A helical minibinder against a DUF5082 domain-containing protein

The starting design is a 68-residue minibinder whose two helices lie against a largely helical patch of the target, a DUF5082 domain-containing protein from Lysinibacillus endophyticus.

Target sequence: MNLSNSTERIKLELKKQNEMKIVQLTQSLQQKKTEQKQLQEQLTQAQNIQEIQLYTARLQRAERSISSISSRLKNLGVTEKRGRPKKEASERYQDQRKKFTAHLQPETVEYLKTLKADGIISNISAFLDDLVAEYQKKEQLA

Starting design: SAASAAIMREFREYRRHLRRVLARTARNADDGDDGGDDADDDRRRMRYSARIMIRVLTPLLRRMERAQ

Predicted structure:
Amino acid sequence: MNLSNSTERIKLELKKQNEMKIVQLTQSLQQKKTEQKQLQEQLTQAQNIQEIQLYTARLQRAERSISSISSRLKNLGVTEKRGRPKKEASERYQDQRKKFTAHLQPETVEYLKTLKADGIISNISAFLDDLVAEYQKKEQLA
Amino acid sequence: SAASAAIMREFREYRRHLRRVLARTARNADDGDDGGDDADDDRRRMRYSARIMIRVLTPLLRRMERAQ
């Protein structure tokens, strides 16, 4: 097993999880800042003590949430830096294929990708199956 | 207007009440900390709440007074 590749996969997954968390926290922060602004405006229009008490309590709650979210974003660091499938079984009589891994020359891989990109072949697996079938036919003729 | 004057009177009375709460709950800061028992915590919470409300009411009253 290649430990270096496993370590890099884990690092990439953790980085992706952190980026997702940062997006979620930023959205929550913006929502709370909008709520804070609305509560401040409602306070300027208060006409009785009950409204003052209600909006002040809500404003304090929003301010605590903003502080908590801001702290969590700071702990994720200054995120200015930004800083693998597979197949399931199906019926055996149909287009069921098993996973096969091979190391091919770079030129071969690029050629296969070009054929697919140009629409000459639609499926590299099917193309390989056809090549093997053609070779098998040739072996039977002679 | 009469409605605005009534609202301002109510807000001034409430702020005055909150100031009395602060005066009544004021202790010498030099009493030495009593070890932070529950009664001290309740007193600190009450005073914090009162200070926040006074801080909200004061600019409100200034705005309403200017509109008169």
């Amino acid at each position: 097993m290649n430990l270096s590749n496993s370590t890099e996969r884990i690092k990439l997954e953790l980085k992706k999880q952190n980026e997702m968390k940062i997006v979620q926290l930023t959205q929550s922060l913006q929502q709370k800042k909008t709520e804070q602004k609305q509560l401040q405006e409602q306070l300027t229009q208060a006409q009785n003590i009950q409204e003052i008490q209600l909006y002040t309590a809500r404003l304090q709650r929003a301010e605590r949430s903003i502080s908590s979210i801001s702290s969590r974003l700071k702990n994720l660091g200054v995120t200015e830096k930004r800083g693998r499938p597979k197949k399931e079984a199906s019926e055996r009589y149909q287009d069921q294929r098993k996973k096969f891994t091979a190391h091919l020359q770079p030129e071969t891989v690029e050629y296969l990708k070009t054929l697919k990109a140009d629409g000459i072949i639609s499926n590299i697996s099917a193309f390989l199956d056809d090549l093997v079938a053609e070779y098998q036919k040739k072996e039977q003729l002679a | 207007s009469a409605a605005s004057a009534a609202i301002m009177r109510e807000f001034r009375e409430y702020r005055r009440h909150l100031r009395r709460v602060l005066a009544r709950t004021a202790r010498n800061a030099d009493d030495g900390d009593d070890g932070g028992d529950d009664a001290d915590d309740d007193r600190r919470r009450m005073r914090y709440s009162a200070r926040i409300m006074i801080r909200v009411l004061t600019p409100l009253l200034r705005r309403m007074e200017r509109a008169q």

From the binder's first helix, Ile7 meets target Gln47, Glu10 rests on target Ile49, and Phe11 covers the target's Gln47 to Asn48 loop along with Ile49 and Ile52. Binder Tyr14 lies against target Ile49 and hydrogen bonds to target Gln53. From the second helix, Ile52, Met53, Val56, Leu57, Leu60 and Arg63 spread over the target's Leu43, Thr44, Ile52, Gln53, Thr56 and Gln60.

Every structure here is modeled, and every verdict on binding is a prediction drawn from those models, not a measurement. Mutations are always in the binder, and each mutant is built on the running best and compared with it.

Mutant 1. Tyr48Arg and Met53Gln both alter the second helix, where Tyr48 grazes target Gln60 and Met53 lies against target Gln53 and Thr56. The predicted affinity class for the pair is improved, and both are carried forward. The binder repositions, with Arg48 forming a salt bridge to target Glu63 and its new Gln53 resting on target Ile52 and Thr56. Binder Arg45 gains a backbone hydrogen bond to target Gln60 but nears the like charge of target Arg64, while binder Ile7 eases away from target Gln47. The salt bridge is a plausible source of the gain, though neither mutation is tested alone.

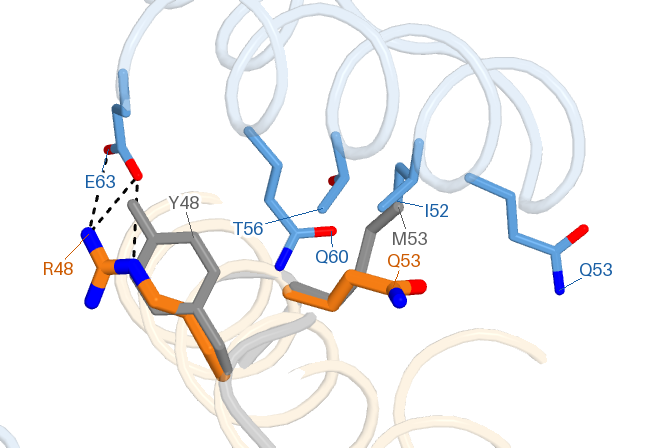
Tyr48Arg and Met53Gln near target Ile52, Gln53, Thr56, Gln60 and Glu63, with old side chains gray, new ones orange and target residues blue. Dashes in these pictures mark polar contacts in a single prediction; some don't hold up in repeat predictions, and the text doesn't count them.

Mutant 2. Ile7Phe changes a first-helix residue that brushes target Gln47, and Leu60Val a second-helix residue in light contact with target Thr44, Ala46 and Ile52. Engineered into the running best, they are predicted to loosen binding and are dropped. Neither new side chain keeps a lasting contact, although binder Val56 gains packing against target Ile52. Valine may be too short and phenylalanine poorly shaped for a polar loop, but their effects cannot be separated.

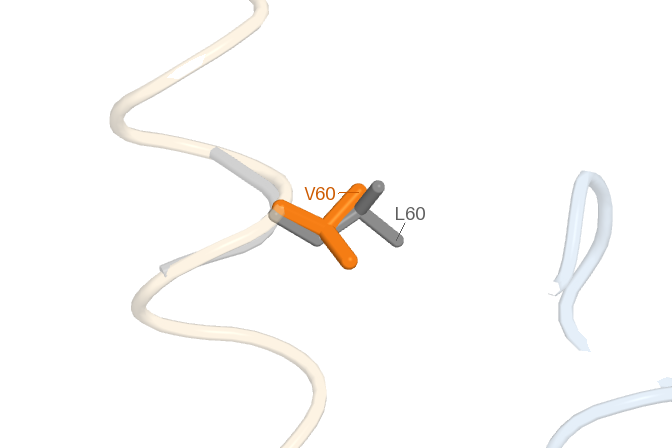
Leu60Val, with no target residue close enough to be drawn.

Mutant 3. Arg55Phe replaces a second-helix residue that has no regular partner on the target. Should the binder carry it, affinity is expected to hold steady, so the running best stands. The binder moves and Phe55 settles against target Tyr111, outside the main patch. This aromatic contact apparently adds little.

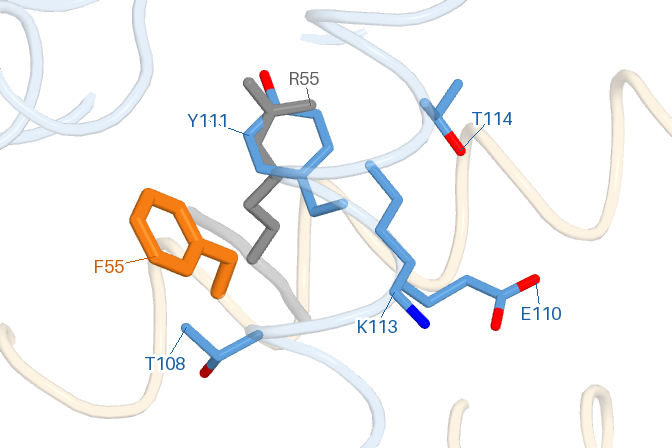
Arg55Phe near target Thr108, Glu110, Tyr111, Lys113 and Thr114.

Mutant 4. Ile52Asn puts a small amide where the binder's isoleucine lies against target Thr56 and Gln60. The binder bearing it performs like the running best in the prediction, and it is not kept. Asn52 only skims those residues, and binder Arg45 and Arg63 lose their hydrogen bonds to target Gln60 and Thr44. The first helix, however, gains packing against target Ala46 and Gln47, which may offset the losses.

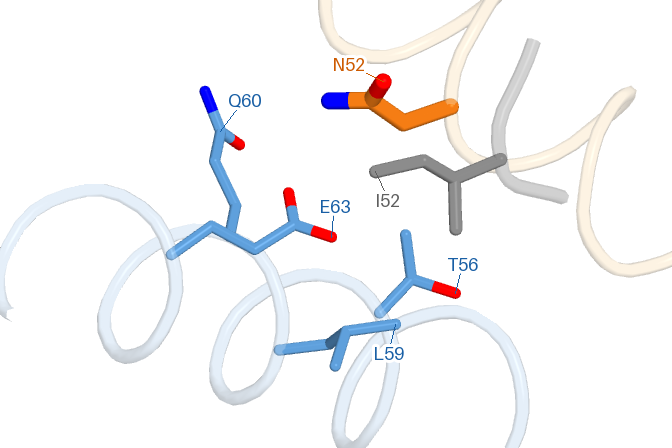
Ile52Asn beside target Thr56, Leu59, Gln60 and Glu63.

Mutant 5. Tyr14Arg replaces the ring that lies on target Ile49 and hydrogen bonds to target Gln53, while Leu60Glu adds a negative charge near target Thr44, Ala46 and Ile52. The predicted affinity class is severely compromised, and both are discarded. The model finds no reliable placement for this binder, so there are no new contacts to read. Losing the ring could be costly, as could setting a carboxylate near backbone carbonyl oxygens, and either or both may be responsible.

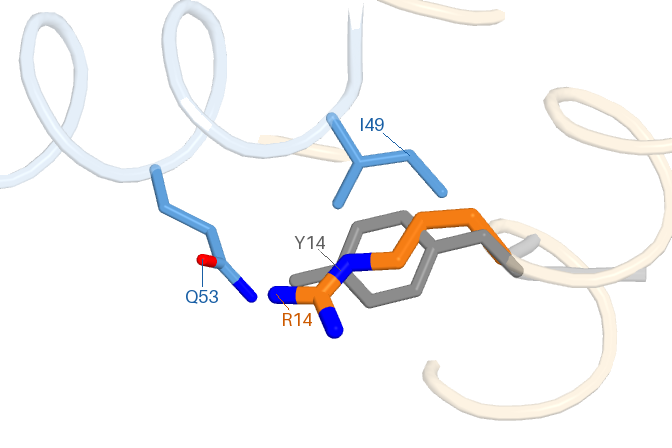
Tyr14Arg, overlaid on the earlier pose, with target Ile49 and Gln53.

Mutant 6. Phe11Tyr adds a hydroxyl to the ring covering target Asn48, Ile49 and Ile52, and Gln53Leu replaces the binder glutamine resting on target Ile52 and Thr56. Engineered into the running best, they are predicted to loosen binding sharply, and neither is kept. How the mutant would sit is too uncertain for contacts to explain this. Both positions are central to the interface, and this mutant alone cannot tell their effects apart.

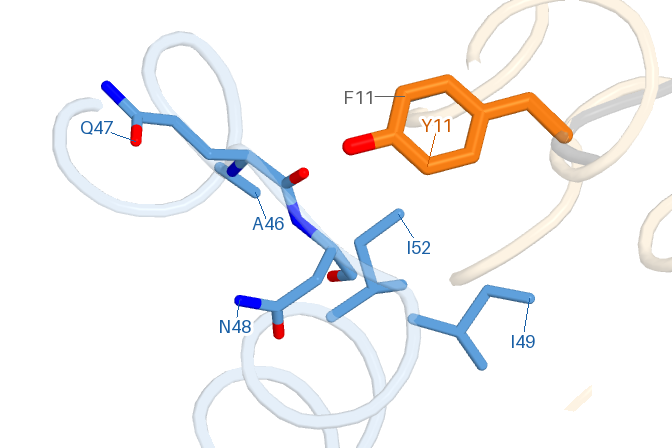
Phe11Tyr, overlaid on the earlier pose, with target Ala46, Gln47, Asn48, Ile49 and Ile52.

Mutant 7. Gln53Asn shortens the binder side chain lying against target Ile52 and Thr56 by one methylene. Should the binder carry it, affinity is expected to fall steeply, so glutamine stays. Asn53 makes only glancing contact with target Ile52, Gln53 and Thr56, and the displaced binder loses the hydrogen bonds from its Arg45 to target Gln60 and its Arg63 to target Thr44. Since the amide is retained, side-chain length seems to matter for seating the helix.

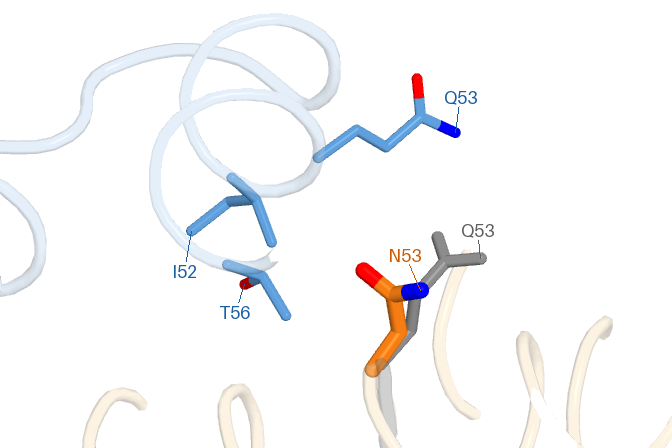
Gln53Asn facing target Ile52, Gln53 and Thr56.

Mutant 8. Ile7Gln makes a polar residue of the first-helix isoleucine that brushes target Gln47. The binder bearing it is predicted to outperform the running best and takes its place. Gln7 hydrogen bonds to the backbone of target Gln47, and as the binder adjusts, its Ile52 gains packing against target Leu59. Loops often leave backbone groups exposed, and a flexible amide probably makes better use of them than a hydrocarbon can.

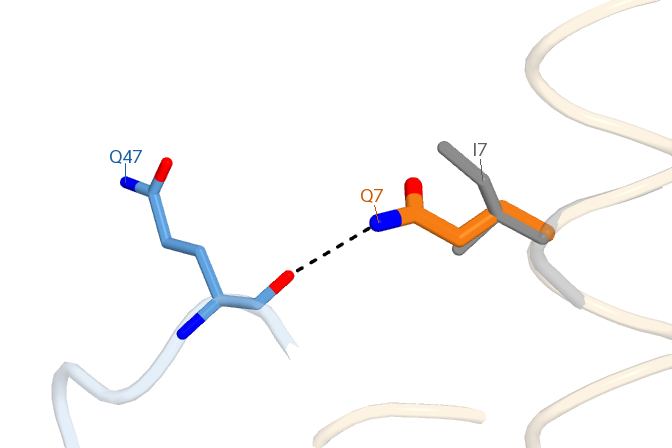
Ile7Gln beside target Gln47.

Mutant 9. Arg66Ala trims a residue near the binder's C-terminus that makes no consistent target contact. The predicted affinity class is unaltered, and the mutation is not adopted. Ala66 is equally unengaged, suggesting that the position contributes little. The binder moves and its Arg19 forms a salt bridge with target Asp118, with no evident net benefit.

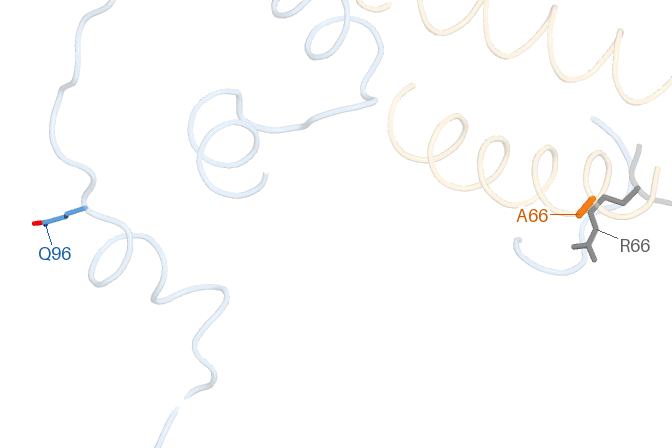
Arg66Ala near target Gln96.

Mutant 10. Glu10Arg reverses the charge of a first-helix residue resting on target Ile49. Engineered into the running best, it is predicted to preserve binding, and Glu10 stays. In the adjusted complex, Arg10 touches target Ile49 only lightly. The partner is nonpolar, which may be why the sign of the charge matters so little.

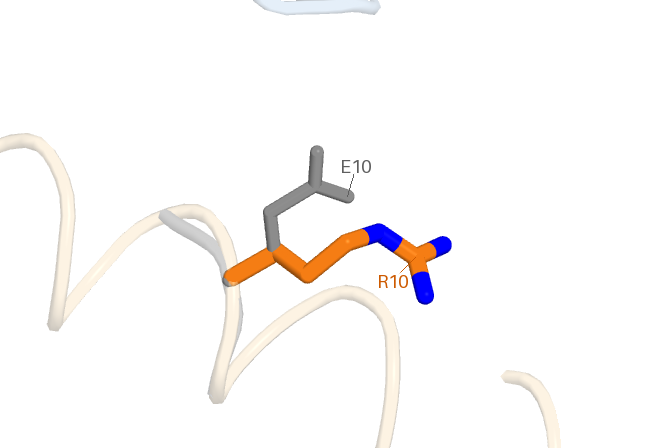
Glu10Arg, with no target residue close enough to be drawn.

Mutant 11. Arg19Tyr and Leu22Gln change first-helix residues that have no lasting hold on the target. Should the binder carry both, affinity is expected to stay about level, and neither is taken forward. The binder moves, but neither replacement finds a partner, consistent with this stretch lying outside the working interface.

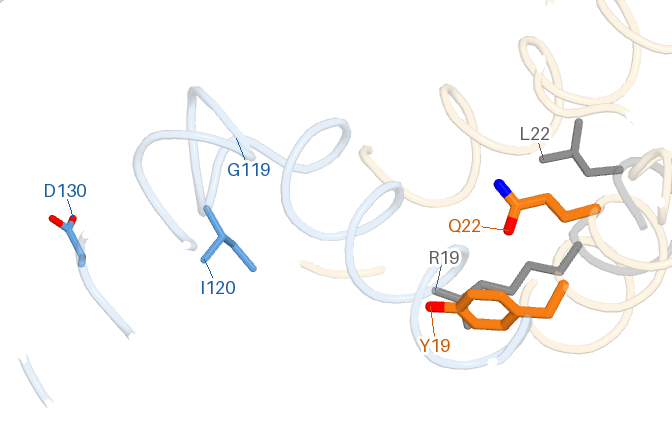
Arg19Tyr and Leu22Gln near target Gly119, Ile120 and Asp130.

Mutant 12. Gln53Asn again shortens the side chain against target Ile52 and Thr56, now alongside Pro59Ile at a second-helix position with no regular contact. The binder bearing them is predicted to underperform the running best and is set aside. Here the repositioned binder keeps Asn53 against both target residues and adds a hydrogen bond to Thr56. Binder Leu60 gains packing against target Thr44, while Ile59 stays unengaged. These contacts do not explain the loss, though it agrees with the result for asparagine alone.

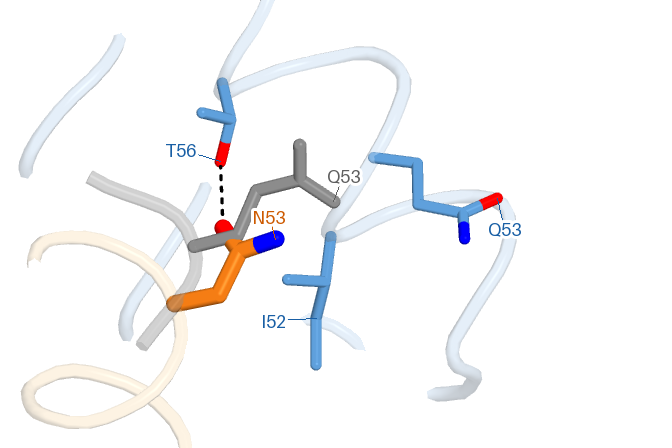
Gln53Asn with target Ile52, Gln53 and Thr56.

Mutant 13. Arg55Ile replaces a residue that now grazes target Ser122, and Leu57Ala cuts back a second-helix leucine lying on target Ile52. The predicted affinity class is compromised, and both are dropped. Ile55 reaches target Leu115 and Ile120, while Ala57 keeps only faint contact with target Ile52. Binder Tyr14 moves against that isoleucine and loses its hydrogen bond to target Gln53, and binder Gln7 loses its bond to target Gln47. A gap left by the leucine could account for the rearrangement, but so could the pull of Ile55.

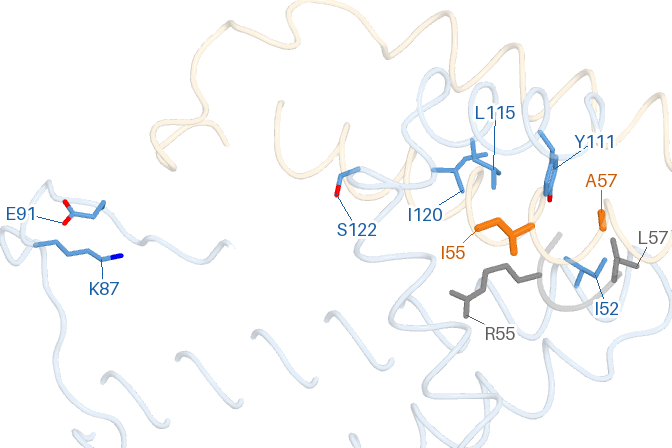
Arg55Ile and Leu57Ala with target residues including Ile52, Tyr111, Leu115, Ile120 and Ser122.

Mutant 14. Val56Leu enlarges a second-helix residue nestled against target Leu43 and Ile52. Engineered into the running best, it is predicted to loosen binding greatly, so valine stays. Leu56 still meets target Leu43 but trades target Ile52 for Leu59. The binder is displaced, and the salt bridge between its Arg48 and target Glu63 breaks. The site probably has too little room for the longer side chain.

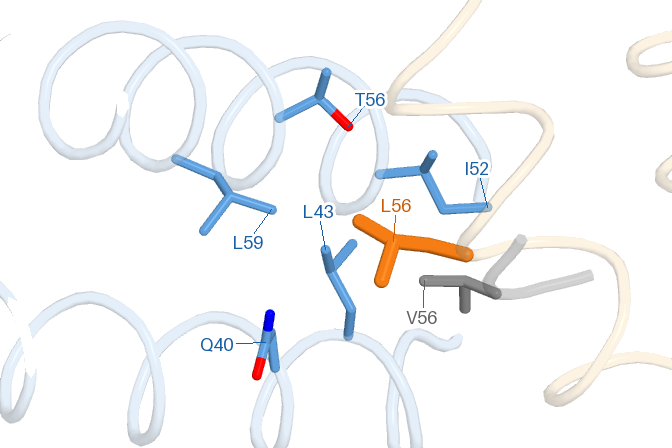
Val56Leu among target Gln40, Leu43, Ile52, Thr56 and Leu59.

Mutant 15. Ser49Gly removes a second-helix side chain that skims target Thr56 and Gln60, and Leu60Lys replaces one in light contact with target Ala46 and Ile52. Should the binder carry both, affinity is expected to rise, and this mutant becomes the running best. Gly49 skims the same residues as before. Lys60 lies against target Ile52 and hydrogen bonds to the backbone of target Leu43, Thr44 and Ala46, where a helix gives way to a loop. An ammonium group suits the free carbonyls at a helix end, which would also fit the poor showing of the Val60 and Glu60 mutants. Lysine is the likelier contributor, but it is not tested apart from Gly49.

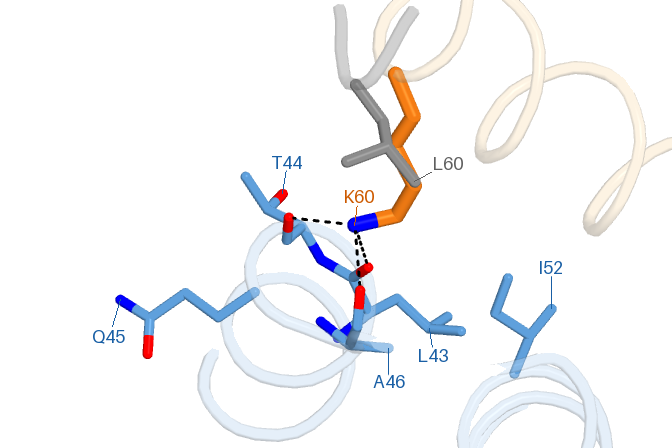
Leu60Lys with target Leu43, Thr44, Gln45, Ala46 and Ile52.

Mutant 16. Phe11Leu replaces the ring against target Asn48 and Ile49, and Arg48Ile replaces the salt-bridge partner of target Glu63. The binder bearing them is predicted to trail the running best, and neither is kept. Leu11 just reaches target Ile49, and Ile48 rests on target Gln60 with no charge to offer. Binder Val56 and Lys60 also lose their packing against target Ile52. Reduced ring coverage and the missing salt bridge could each contribute.

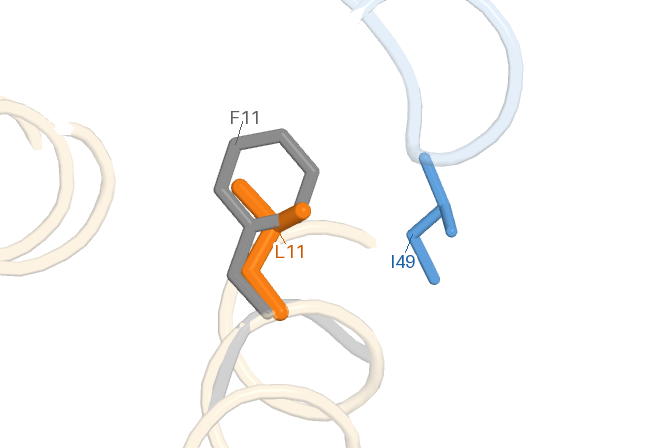
Phe11Leu beside target Ile49.

Mutant 17. Ser4Leu, early in the first helix, and Ala26Gly, in the binder's loop, alter residues without consistent target contacts. The predicted affinity class is unaltered, and the running best stands. Both replacements remain unengaged, which probably explains the lack of effect.

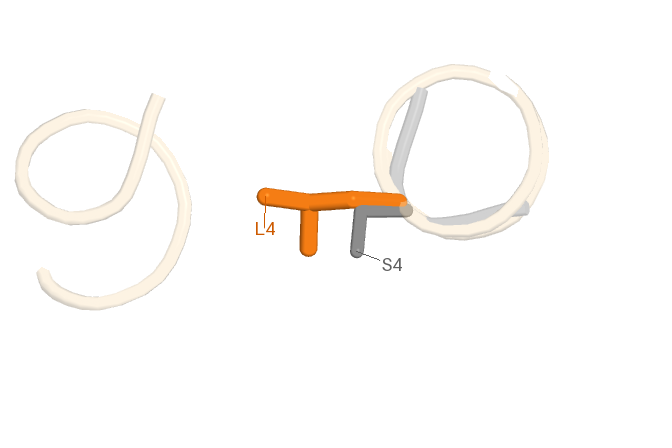
Ser4Leu, with no target residue close enough to be drawn.

Mutant 18. Arg45Gln neutralizes a second-helix residue that makes a backbone hydrogen bond to target Gln60 and lies against the like-charged target Arg64. Engineered into the running best, it is predicted to preserve binding and is not adopted. Gln45 keeps the backbone bond and the packing, and adds hydrogen bonds to target Gln60 and Arg64, while binder Lys60 loses its packing against target Ile52. Either these changes cancel or the charge repulsion costs little to begin with.

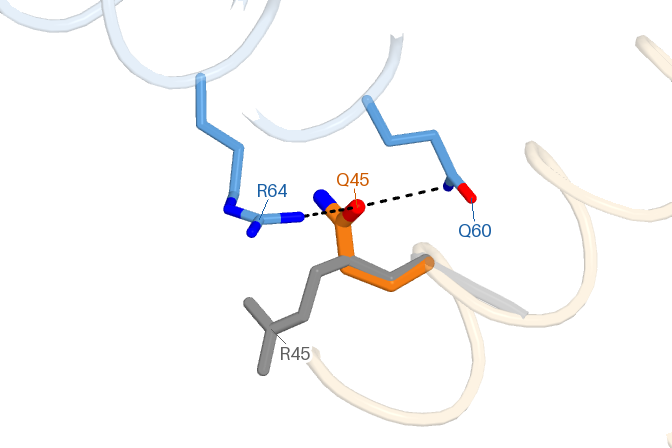
Arg45Gln with target Gln60 and Arg64.

Mutant 19. Phe11Tyr, this time alone, adds a hydroxyl to the ring against target Asn48 and Ile49. Should the binder carry it, affinity is expected to hold steady, so Phe11 stays. The binder adjusts, and Tyr11 keeps that packing while hydrogen bonding to the backbone of target Gln47. The bond may only repay the cost of taking the hydroxyl out of water. This tolerance points toward Gln53Leu as the trouble in mutant 6, although the background has changed since then.

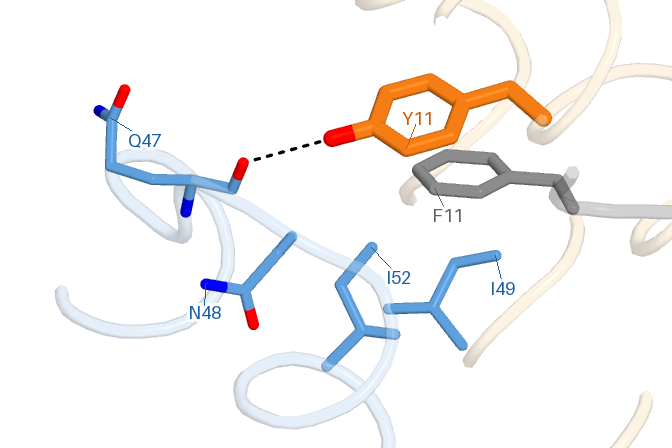
Phe11Tyr with target Gln47, Asn48, Ile49 and Ile52.

The best design overall is mutant 15, which carries Ile7Gln, Tyr48Arg, Ser49Gly, Met53Gln and Leu60Lys. Its interface is modeled with confidence, and its predicted binding is far better than that of the starting design.

Final design: SAASAAQMREFREYRRHLRRVLARTARNADDGDDGGDDADDDRRRMRRGARIQIRVLTPKLRRMERAQ

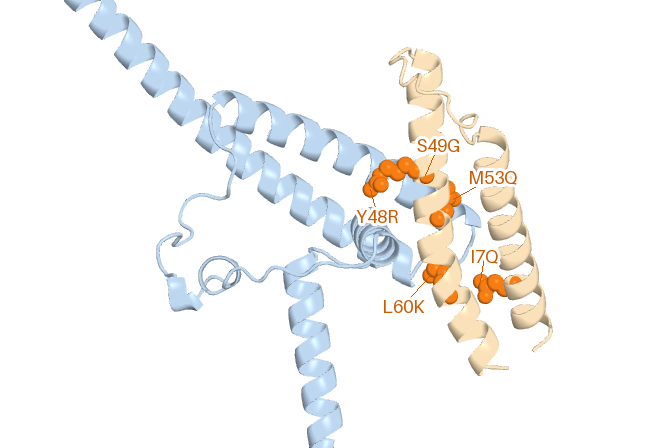
The whole final complex, with the target pale blue, the binder pale orange and the side chains that differ from the start as orange spheres.

The predictions favor a closely fitted core over target Leu43, Ile49, Ile52 and Thr56. On the binder, that means an aromatic ring at 11, a compact valine at 56 and a glutamine at 53. Binder Tyr14 and Leu57 also look worth keeping, though each is changed only in a pair. Around the core, the predictions favor polar side chains with specific partners: glutamine at 7 for the backbone of target Gln47, lysine at 60 for the carbonyls at the target's helix end, and arginine at 48 for target Glu63. Of these, only the glutamine's benefit is isolated.

The clearest mutations to avoid are Val56Leu and Gln53Asn. Leucine at binder positions 11 or 53, valine or glutamate at 60, phenylalanine at 7 and isoleucine at 48 are also suspect, on evidence from double mutants. Binder positions 10, 45 and 52 tolerate the substitutions tried, while changes at 4, 19, 22, 26 and 66 and contacts beyond the main patch bring no predicted gain.